Editing a minibinder against a Tumebacillus GRAM domain-containing protein

The target is a GRAM domain-containing protein from Tumebacillus, possibly just one domain of it.

Target sequence: MEDVLTSAGEQTLWSGLANRTQNAFRAVSGTLYLTNRKLSFVVHPFDSNVWGQNWSAELHEIKAVDLHPIDLKDLFGGGLRKRLRVEMVDGSVELFVVNHLERVIALLRQQIC

Starting binder: SYSAAELEEVFEAAIEVLEKVGNRGILEIAYAEVREFYRDVKREGDDERVAVLERILDRLRELIARAQ

Structure prediction before any mutation:
Amino acid sequence: MEDVLTSAGEQTLWSGLANRTQNAFRAVSGTLYLTNRKLSFVVHPFDSNVWGQNWSAELHEIKAVDLHPIDLKDLFGGGLRKRLRVEMVDGSVELFVVNHLERVIALLRQQIC
Amino acid sequence: SYSAAELEEVFEAAIEVLEKVGNRGILEIAYAEVREFYRDVKREGDDERVAVLERILDRLRELIARAQ
Repeated sequence: MEDVLTSAGEQTLWSGLANRTQNAFRAVSGTLYLTNRKLSFVVHPFDSNVWGQNWSAELHEIKAVDLHPIDLKDLFGGGLRKRLRVEMVDGSVELFVVNHLERVIALLRQQIC
Repeated sequence: SYSAAELEEVFEAAIEVLEKVGNRGILEIAYAEVREFYRDVKREGDDERVAVLERILDRLRELIARAQ
């Protein structure tokens, strides 16, 4: 497993448990890490996370972060919870269930342009 | 936001898919997620949505009981 922790000059600002939505029936459990340079998701090695993948984005690749409301299209993929919506510059979107969602959104907005 | 009727329609469709999959582990995860949502809705005092979710939880319990 590659270490997602910091290089010299990179500072971890926040981390927390997260579930990354895969589809309507599945979310993968892991830890979301925010540094002054990137946002990274590292999958936990549980059986329920079969085929789960790590994900990361440099902060400059993130266009916006928002609250994603309850969304029944992802009913069993985290959609029964309000989620962190990460919109990428390339138009793709990632959705994460996180604790303290409003705080995480505010912190991320401080770090992105 | 979703009405009680919209919740019931979406959950019924999703449960039909889950019934065909048949896996106890998946059903138990679904049950736990619905139970947490139910607790949130109950705290909000939304009786119509509570009634729908209680029926959905009963159906999931039945499916779990039948799954091997």

Every structure and binding outcome here is a computed prediction, not a measurement.

Q: Candidate 1 edits the starting binder, the first parent, with p.Ala14Gly, p.Leu18Phe and p.Phe37Tyr. Ala14 and Leu18, in helix 1, touch target Phe25 and Phe76; Phe37, in helix 2, touches target Leu80. What happens?

A: The modelled interaction gets weaker. No reliable pose emerges, so the cause is unclear.

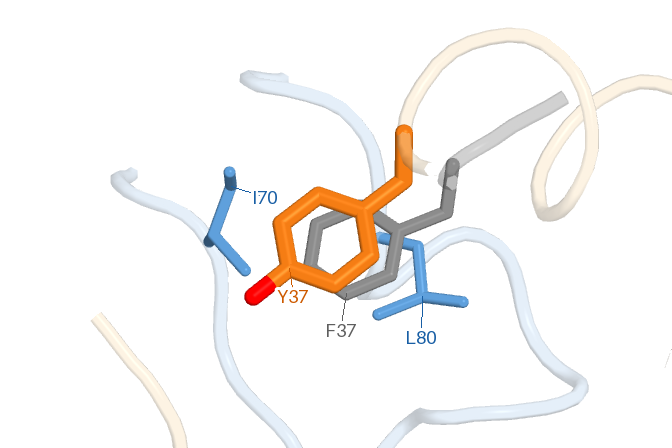
Binder p.Phe37Tyr near target Ile70 and Leu80, with the old side chain gray, the new one orange and target residues blue. Each close-up shows one of several predicted models, with close polar atoms joined by dashes; the description keeps to bonds found in a majority of the models.

Q: Candidate 2 combines p.Phe11Tyr, p.Val17Trp and p.Phe37Lys. Phe11 lies against target Leu75, Phe76 and Leu80, Val17 against target Phe25, and Phe37 against target Leu80. How does it fare?

A: It is predicted to destabilize the complex. Its placement is uncertain, but polar groups may suit these greasy loops poorly.

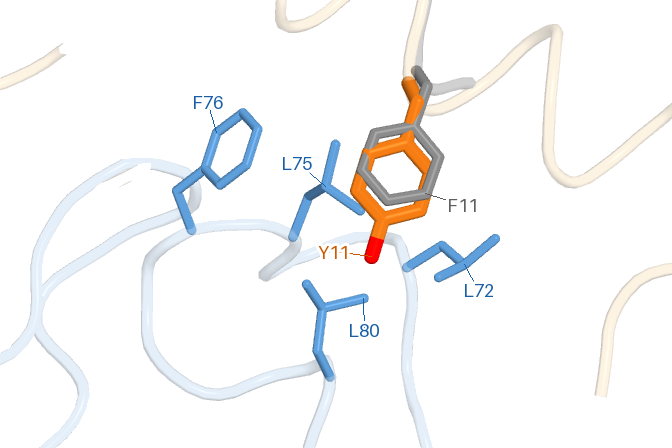
Binder p.Phe11Tyr, overlaid on the parent's pose, with target Leu72, Leu75, Phe76 and Leu80.

Q: Candidate 3 carries p.Tyr2Gln, p.Glu33Tyr and p.Phe37Tyr. Tyr2, in the opening loop, rests on target Leu72 and hydrogen-bonds to its backbone. Glu33 grazes target Leu80, which Phe37 also contacts. What follows?

A: The set is predicted to be deleterious. There is no dependable pose, though losing the ring at position 2 could cost packing.

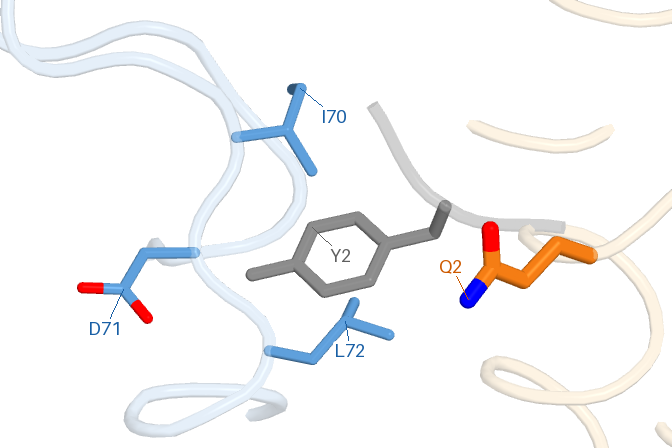
Binder p.Tyr2Gln, overlaid on the parent's pose, with target Ile70, Asp71 and Leu72.

Q: Candidate 4 has p.Tyr2Asn, p.Leu7Phe and p.Leu18Ile. Tyr2 and Leu7 meet target Leu72, and Leu18 meets target Phe25 and Phe76. What is the effect?

A: The modelled interaction weakens, and the binder cannot be placed confidently. Again a polar side chain replaces the ring, but any of the edits could be responsible.

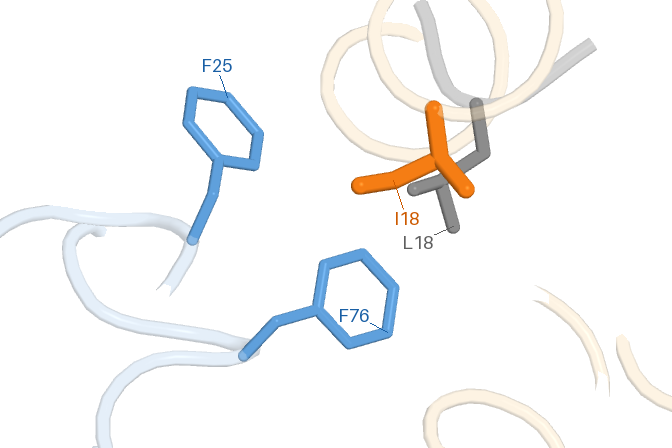
Binder p.Leu18Ile with target Phe25 and Phe76.

Q: Candidate 5 pairs p.Tyr2Phe with p.Arg49Lys. Tyr2 packs and hydrogen-bonds at target Leu72, while Arg49, in helix 3, has no stable contact. What results?

A: The pair is predicted to stabilize the complex and joins the parent. Phe2 gives up the hydrogen bond but covers target Ile70 as well as Leu72, suggesting that nonpolar packing matters more here. Lys49 stays clear of the target, and binder Leu18 loses target Phe25.

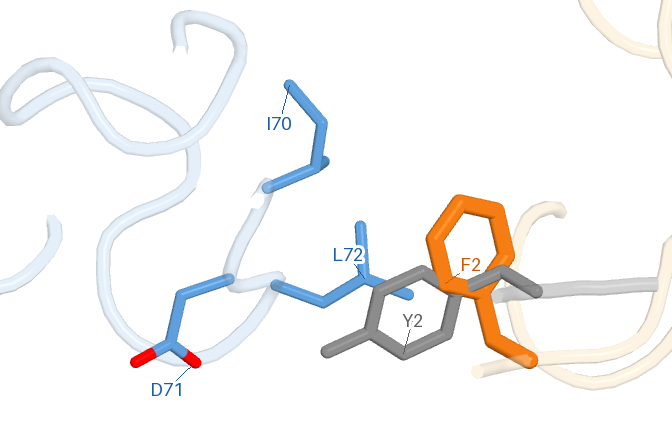
Binder p.Tyr2Phe with target Ile70, Asp71 and Leu72.

Q: Candidate 6 brings p.Phe11Arg, p.Ala14Phe and p.Ala30Asn. All three original residues touch target Phe76; Phe11 also reaches target Leu75 and Leu80, and Ala14 target Phe25. How does the complex respond?

A: The modelled interaction gets much weaker. No trustworthy pose forms; charge, bulk and polarity around one hydrophobic ring are all plausible causes.

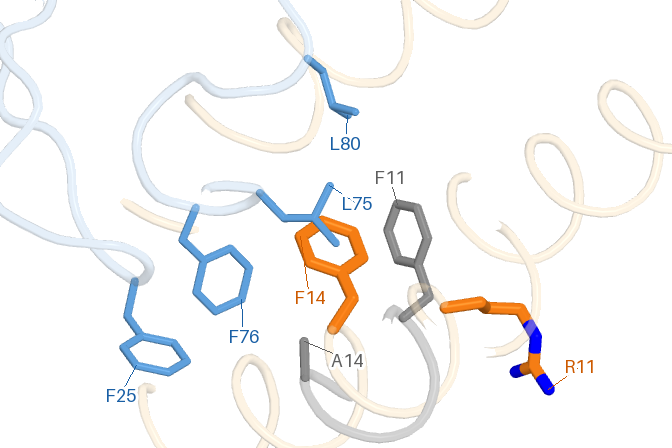
Binder p.Ala14Phe and p.Phe11Arg with target Phe25, Leu75, Phe76 and Leu80.

Q: Candidate 7 makes p.Ala30Phe and p.Glu33Asp in helix 2. Ala30 sits against target Phe76, and Glu33 brushes target Leu75, Phe76 and Leu80. What is predicted?

A: The pair is predicted to be strongly deleterious. Phe30 touches target Leu75 and Phe76, and Asp33 only skims target Leu80. Binder Phe11 loses target Phe76, so the new ring may be crowding it out.

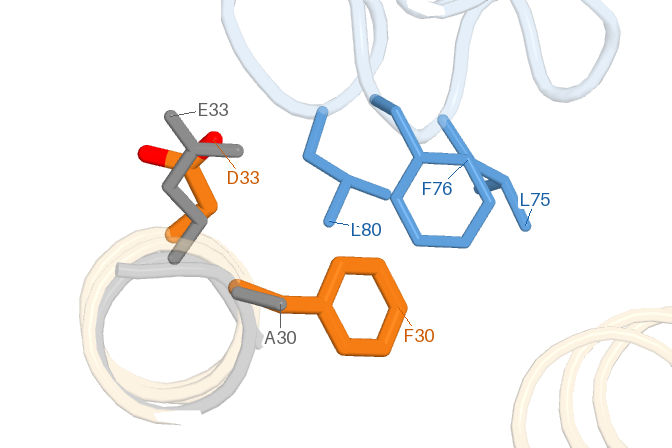
Binder p.Ala30Phe and p.Glu33Asp with target Leu75, Phe76 and Leu80.

Q: Candidate 8 combines p.Phe11Leu, p.Ala30Phe and p.Glu62Val. Phe11 contacts target Leu75, Phe76 and Leu80, Ala30 contacts target Phe76, and Glu62 has no lasting partner. What happens?

A: The edits are predicted to destabilize the complex. Leu11 keeps only target Leu75, Phe30 meets target Leu75 and Phe76, and Val62 makes no contact. The ring at 30 apparently cannot replace the one at 11.

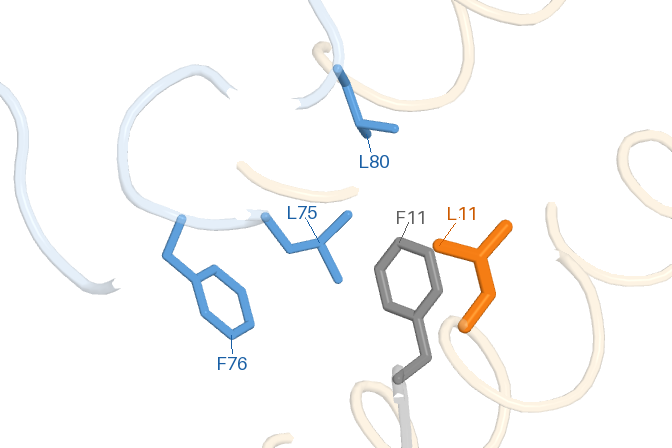
Binder p.Phe11Leu with target Leu75, Phe76 and Leu80.

Q: Candidate 9 has p.Glu33Ser and p.Phe37Leu. Glu33 lightly touches target Leu75, Phe76 and Leu80, while Phe37 now spans target Ile70 and Leu80. How does it do?

A: The modelled interaction weakens greatly, leaving no convincing pose. Leucine may be too short to stand in for the ring, though the serine could also matter.

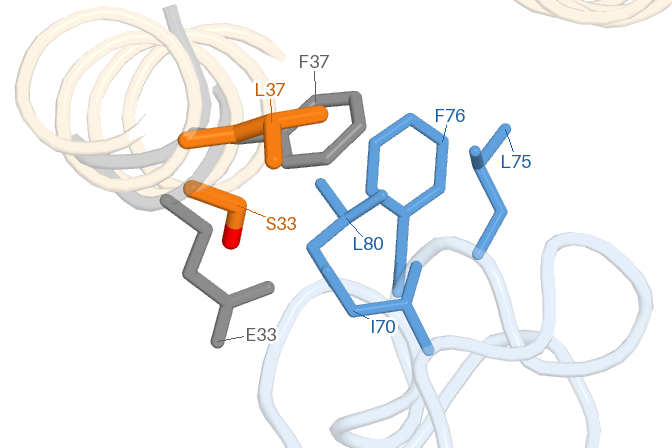
Binder p.Phe37Leu and p.Glu33Ser with target Ile70, Leu75, Phe76 and Leu80.

Q: Candidate 10 carries p.Glu9Arg, p.Val10Ala and p.Asp40Glu. Only Val10 has steady contacts, with target Leu72 and Leu75. What follows?

A: The set is predicted to be beneficial, and the parent takes all three. Ala10 keeps target Leu72, while Arg9 and Glu40 make no steady contact. Binder Ile15 gains target Phe76 and binder Leu7 loses target Leu72, so the smaller side chain may let helix 1 settle differently.

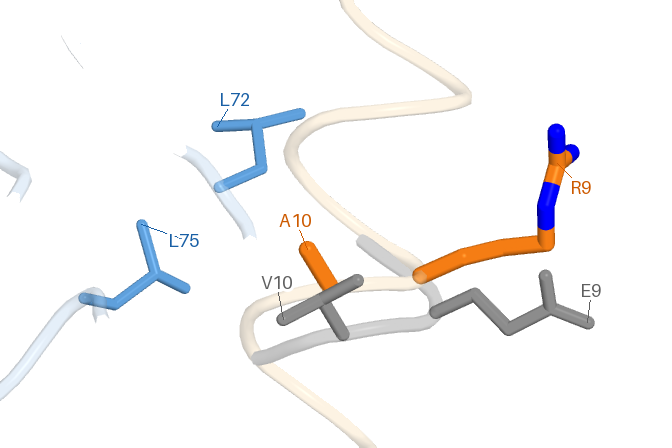
Binder p.Val10Ala and p.Glu9Arg with target Leu72 and Leu75.

Q: Candidate 11 brings p.Ala30Phe, p.Glu36Gly and p.Leu63Val. Ala30 touches target Phe76; the others have no regular target contact. What is the effect?

A: It is predicted to destabilize the complex severely. Phe30 holds target Phe76 and binder Leu7 regains target Leu72, but binder Phe11, Ile15 and Val17 lose their hold on the target's phenylalanines. Crowding is again likely, and Gly36, though contact-free like Val63, may loosen its helix.

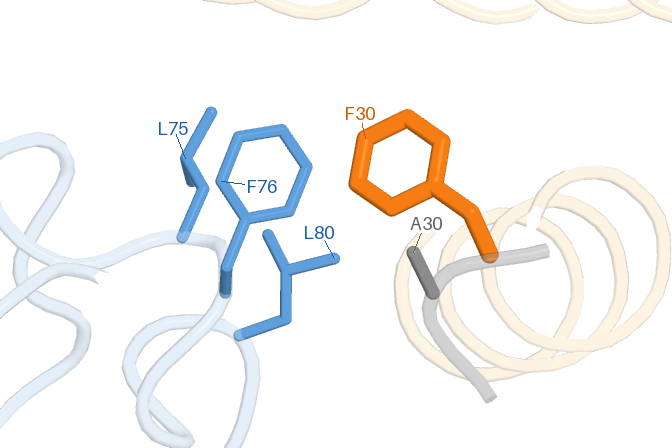
Binder p.Ala30Phe with target Leu75, Phe76 and Leu80.

Q: Candidate 12 pairs p.Ala10Leu with p.Ala14Phe. These alanines rest on target Leu72 and Phe76, respectively. What results?

A: The modelled interaction is far weaker. With no reliable pose, one can only infer that this face of helix 1 lacks room for the added bulk.

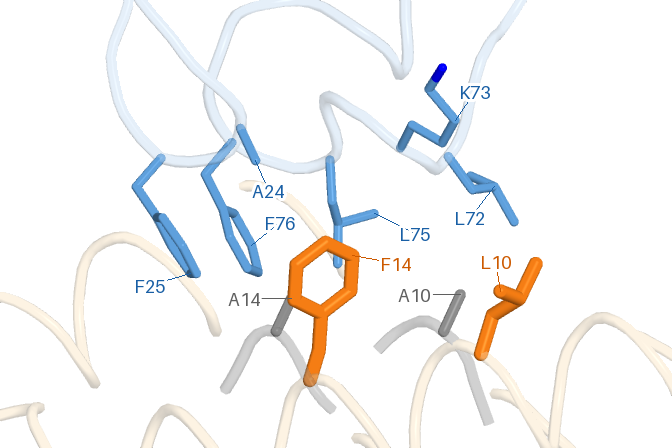
Binder p.Ala14Phe and p.Ala10Leu with target Phe25, Leu72, Leu75 and Phe76.

Q: Candidate 13 makes p.Glu33Asp and p.Val34Ala. Both original residues graze target Phe76 and Leu80, and Glu33 also target Leu75 and Gly78. How does it fare?

A: The pair is predicted to stabilize the complex and is carried forward. Binder Asp33 and Glu36 now meet target Arg81, and binder Ile26 meets target Arg26. Ala34 skims target Leu80, while binder Phe11 loses target Leu75 and Leu80. Trimming may bring the acids toward the positive charge. Asp33 also appeared in candidate 7, so its value probably depends on its neighbours.

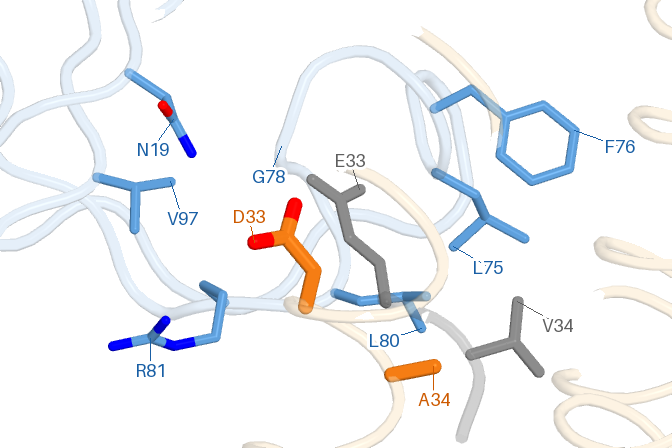
Binder p.Glu33Asp and p.Val34Ala with target Leu75, Phe76, Leu80 and Arg81.

Q: Candidate 14 combines p.Ala14Gly, p.Lys20Arg and p.Ile29Gln. Ala14 touches target Phe76, Lys20 has no steady partner, and Ile29 lies on target Ala27, in a strand. What happens?

A: The modelled interaction gets stronger, making this the parent. Gln29 hydrogen-bonds to target Asn19, Gly14 brushes target Phe25 and Phe76, and Arg20 stays free. Binder Ile26 trades target Arg26 for Phe76, binder Leu7 regains target Leu72, and binder Asp33 adds target Leu80. The amide pairing and extra room may both help, although Gly14 was also in the weaker candidate 1.

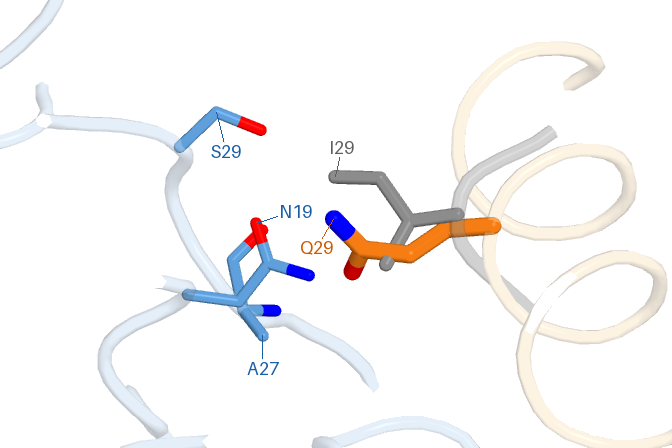
Binder p.Ile29Gln with target Asn19, Ala27 and Ser29.

Q: Candidate 15 has p.Gly14Ala, p.Glu36Gly and p.Arg39Leu. Gly14 grazes target Phe25 and Phe76, Glu36 meets target Arg81, and Arg39 has no stable contact. What is predicted?

A: The set is predicted to be highly deleterious. Ala14 touches target Phe76, but Gly36 and Leu39 engage nothing. Binder Leu7 and Ile26 lose their packing, and Gln29 its hydrogen bond. Removing an acid beside target Arg81 is one plausible cause.

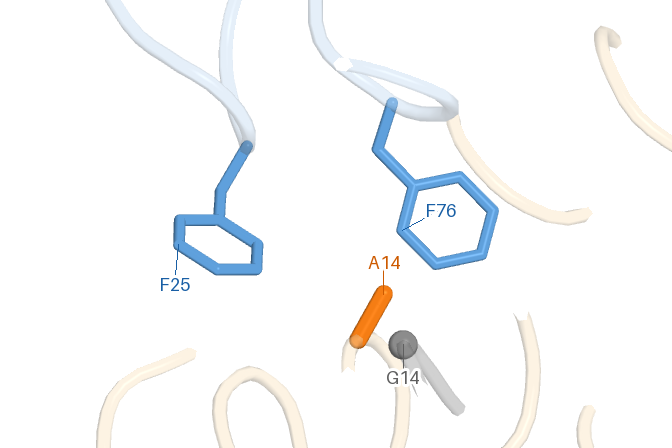
Binder p.Gly14Ala with target Phe25 and Phe76.

Q: Candidate 16 pairs p.Gly14Ala with p.Ala30Phe. Gly14 skims target Phe25 and Phe76, and Ala30 rests on target Phe76. What follows?

A: The modelled interaction gets much weaker. Ala14 meets target Phe76, and Phe30 covers target Leu75, Phe76 and Leu80. Binder Phe11 shifts from target Phe76 to Leu80, binder Val17 from target Phe25 to Phe76, and binder Ile15 loses target Phe76. The added bulk seems to disrupt the fit.

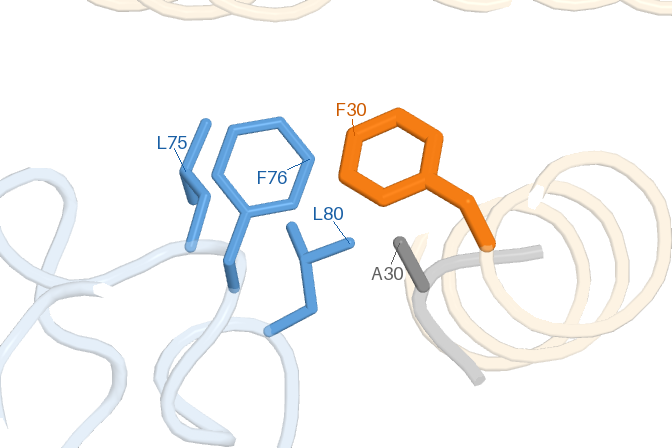
Binder p.Ala30Phe with target Leu75, Phe76 and Leu80.

Candidate 14 is the best overall, with a confidently modelled interface and much stronger predicted binding than the start. It carries p.Tyr2Phe, p.Glu9Arg, p.Val10Ala, p.Ala14Gly, p.Lys20Arg, p.Ile29Gln, p.Glu33Asp, p.Val34Ala, p.Asp40Glu and p.Arg49Lys.

Final binder: SFSAAELERAFEAGIEVLERVGNRGILEQAYADAREFYREVKREGDDEKVAVLERILDRLRELIARAQ

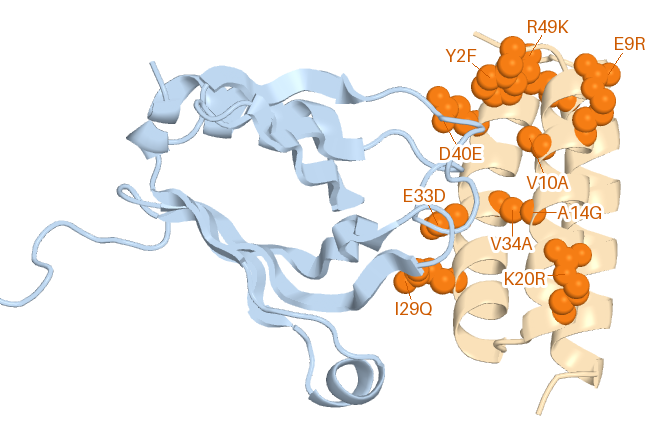
The final complex, with the target pale blue, the binder pale orange and side chains that differ from the start as orange spheres.

The predictions favor a snug hydrophobic surface for the target's loops. Binder Phe11, Ile15, Leu18, Ile26 and Ala30 surround target Phe76, while binder Val17 and Leu18 cover target Phe25. Binder Phe2, Leu7 and Ala10 hold target Leu72, and binder Phe2 and Phe37 meet target Ile70. At the rim, the final model favors polar partners: binder Gln29 hydrogen-bonds to target Asn19, binder Asp33 and Glu40 form salt bridges with target Arg81 and Lys82, respectively, and binder Glu36 lies against target Arg81.

The predictions also favor keeping binder positions 10, 14, 30 and 34 small. They disfavor phenylalanine at 14 or 30, glycine at 36, and replacing the phenyl side chains at 11 and 37 or putting an amide at 2. No edit was tried alone, so each preference is an inference from combinations.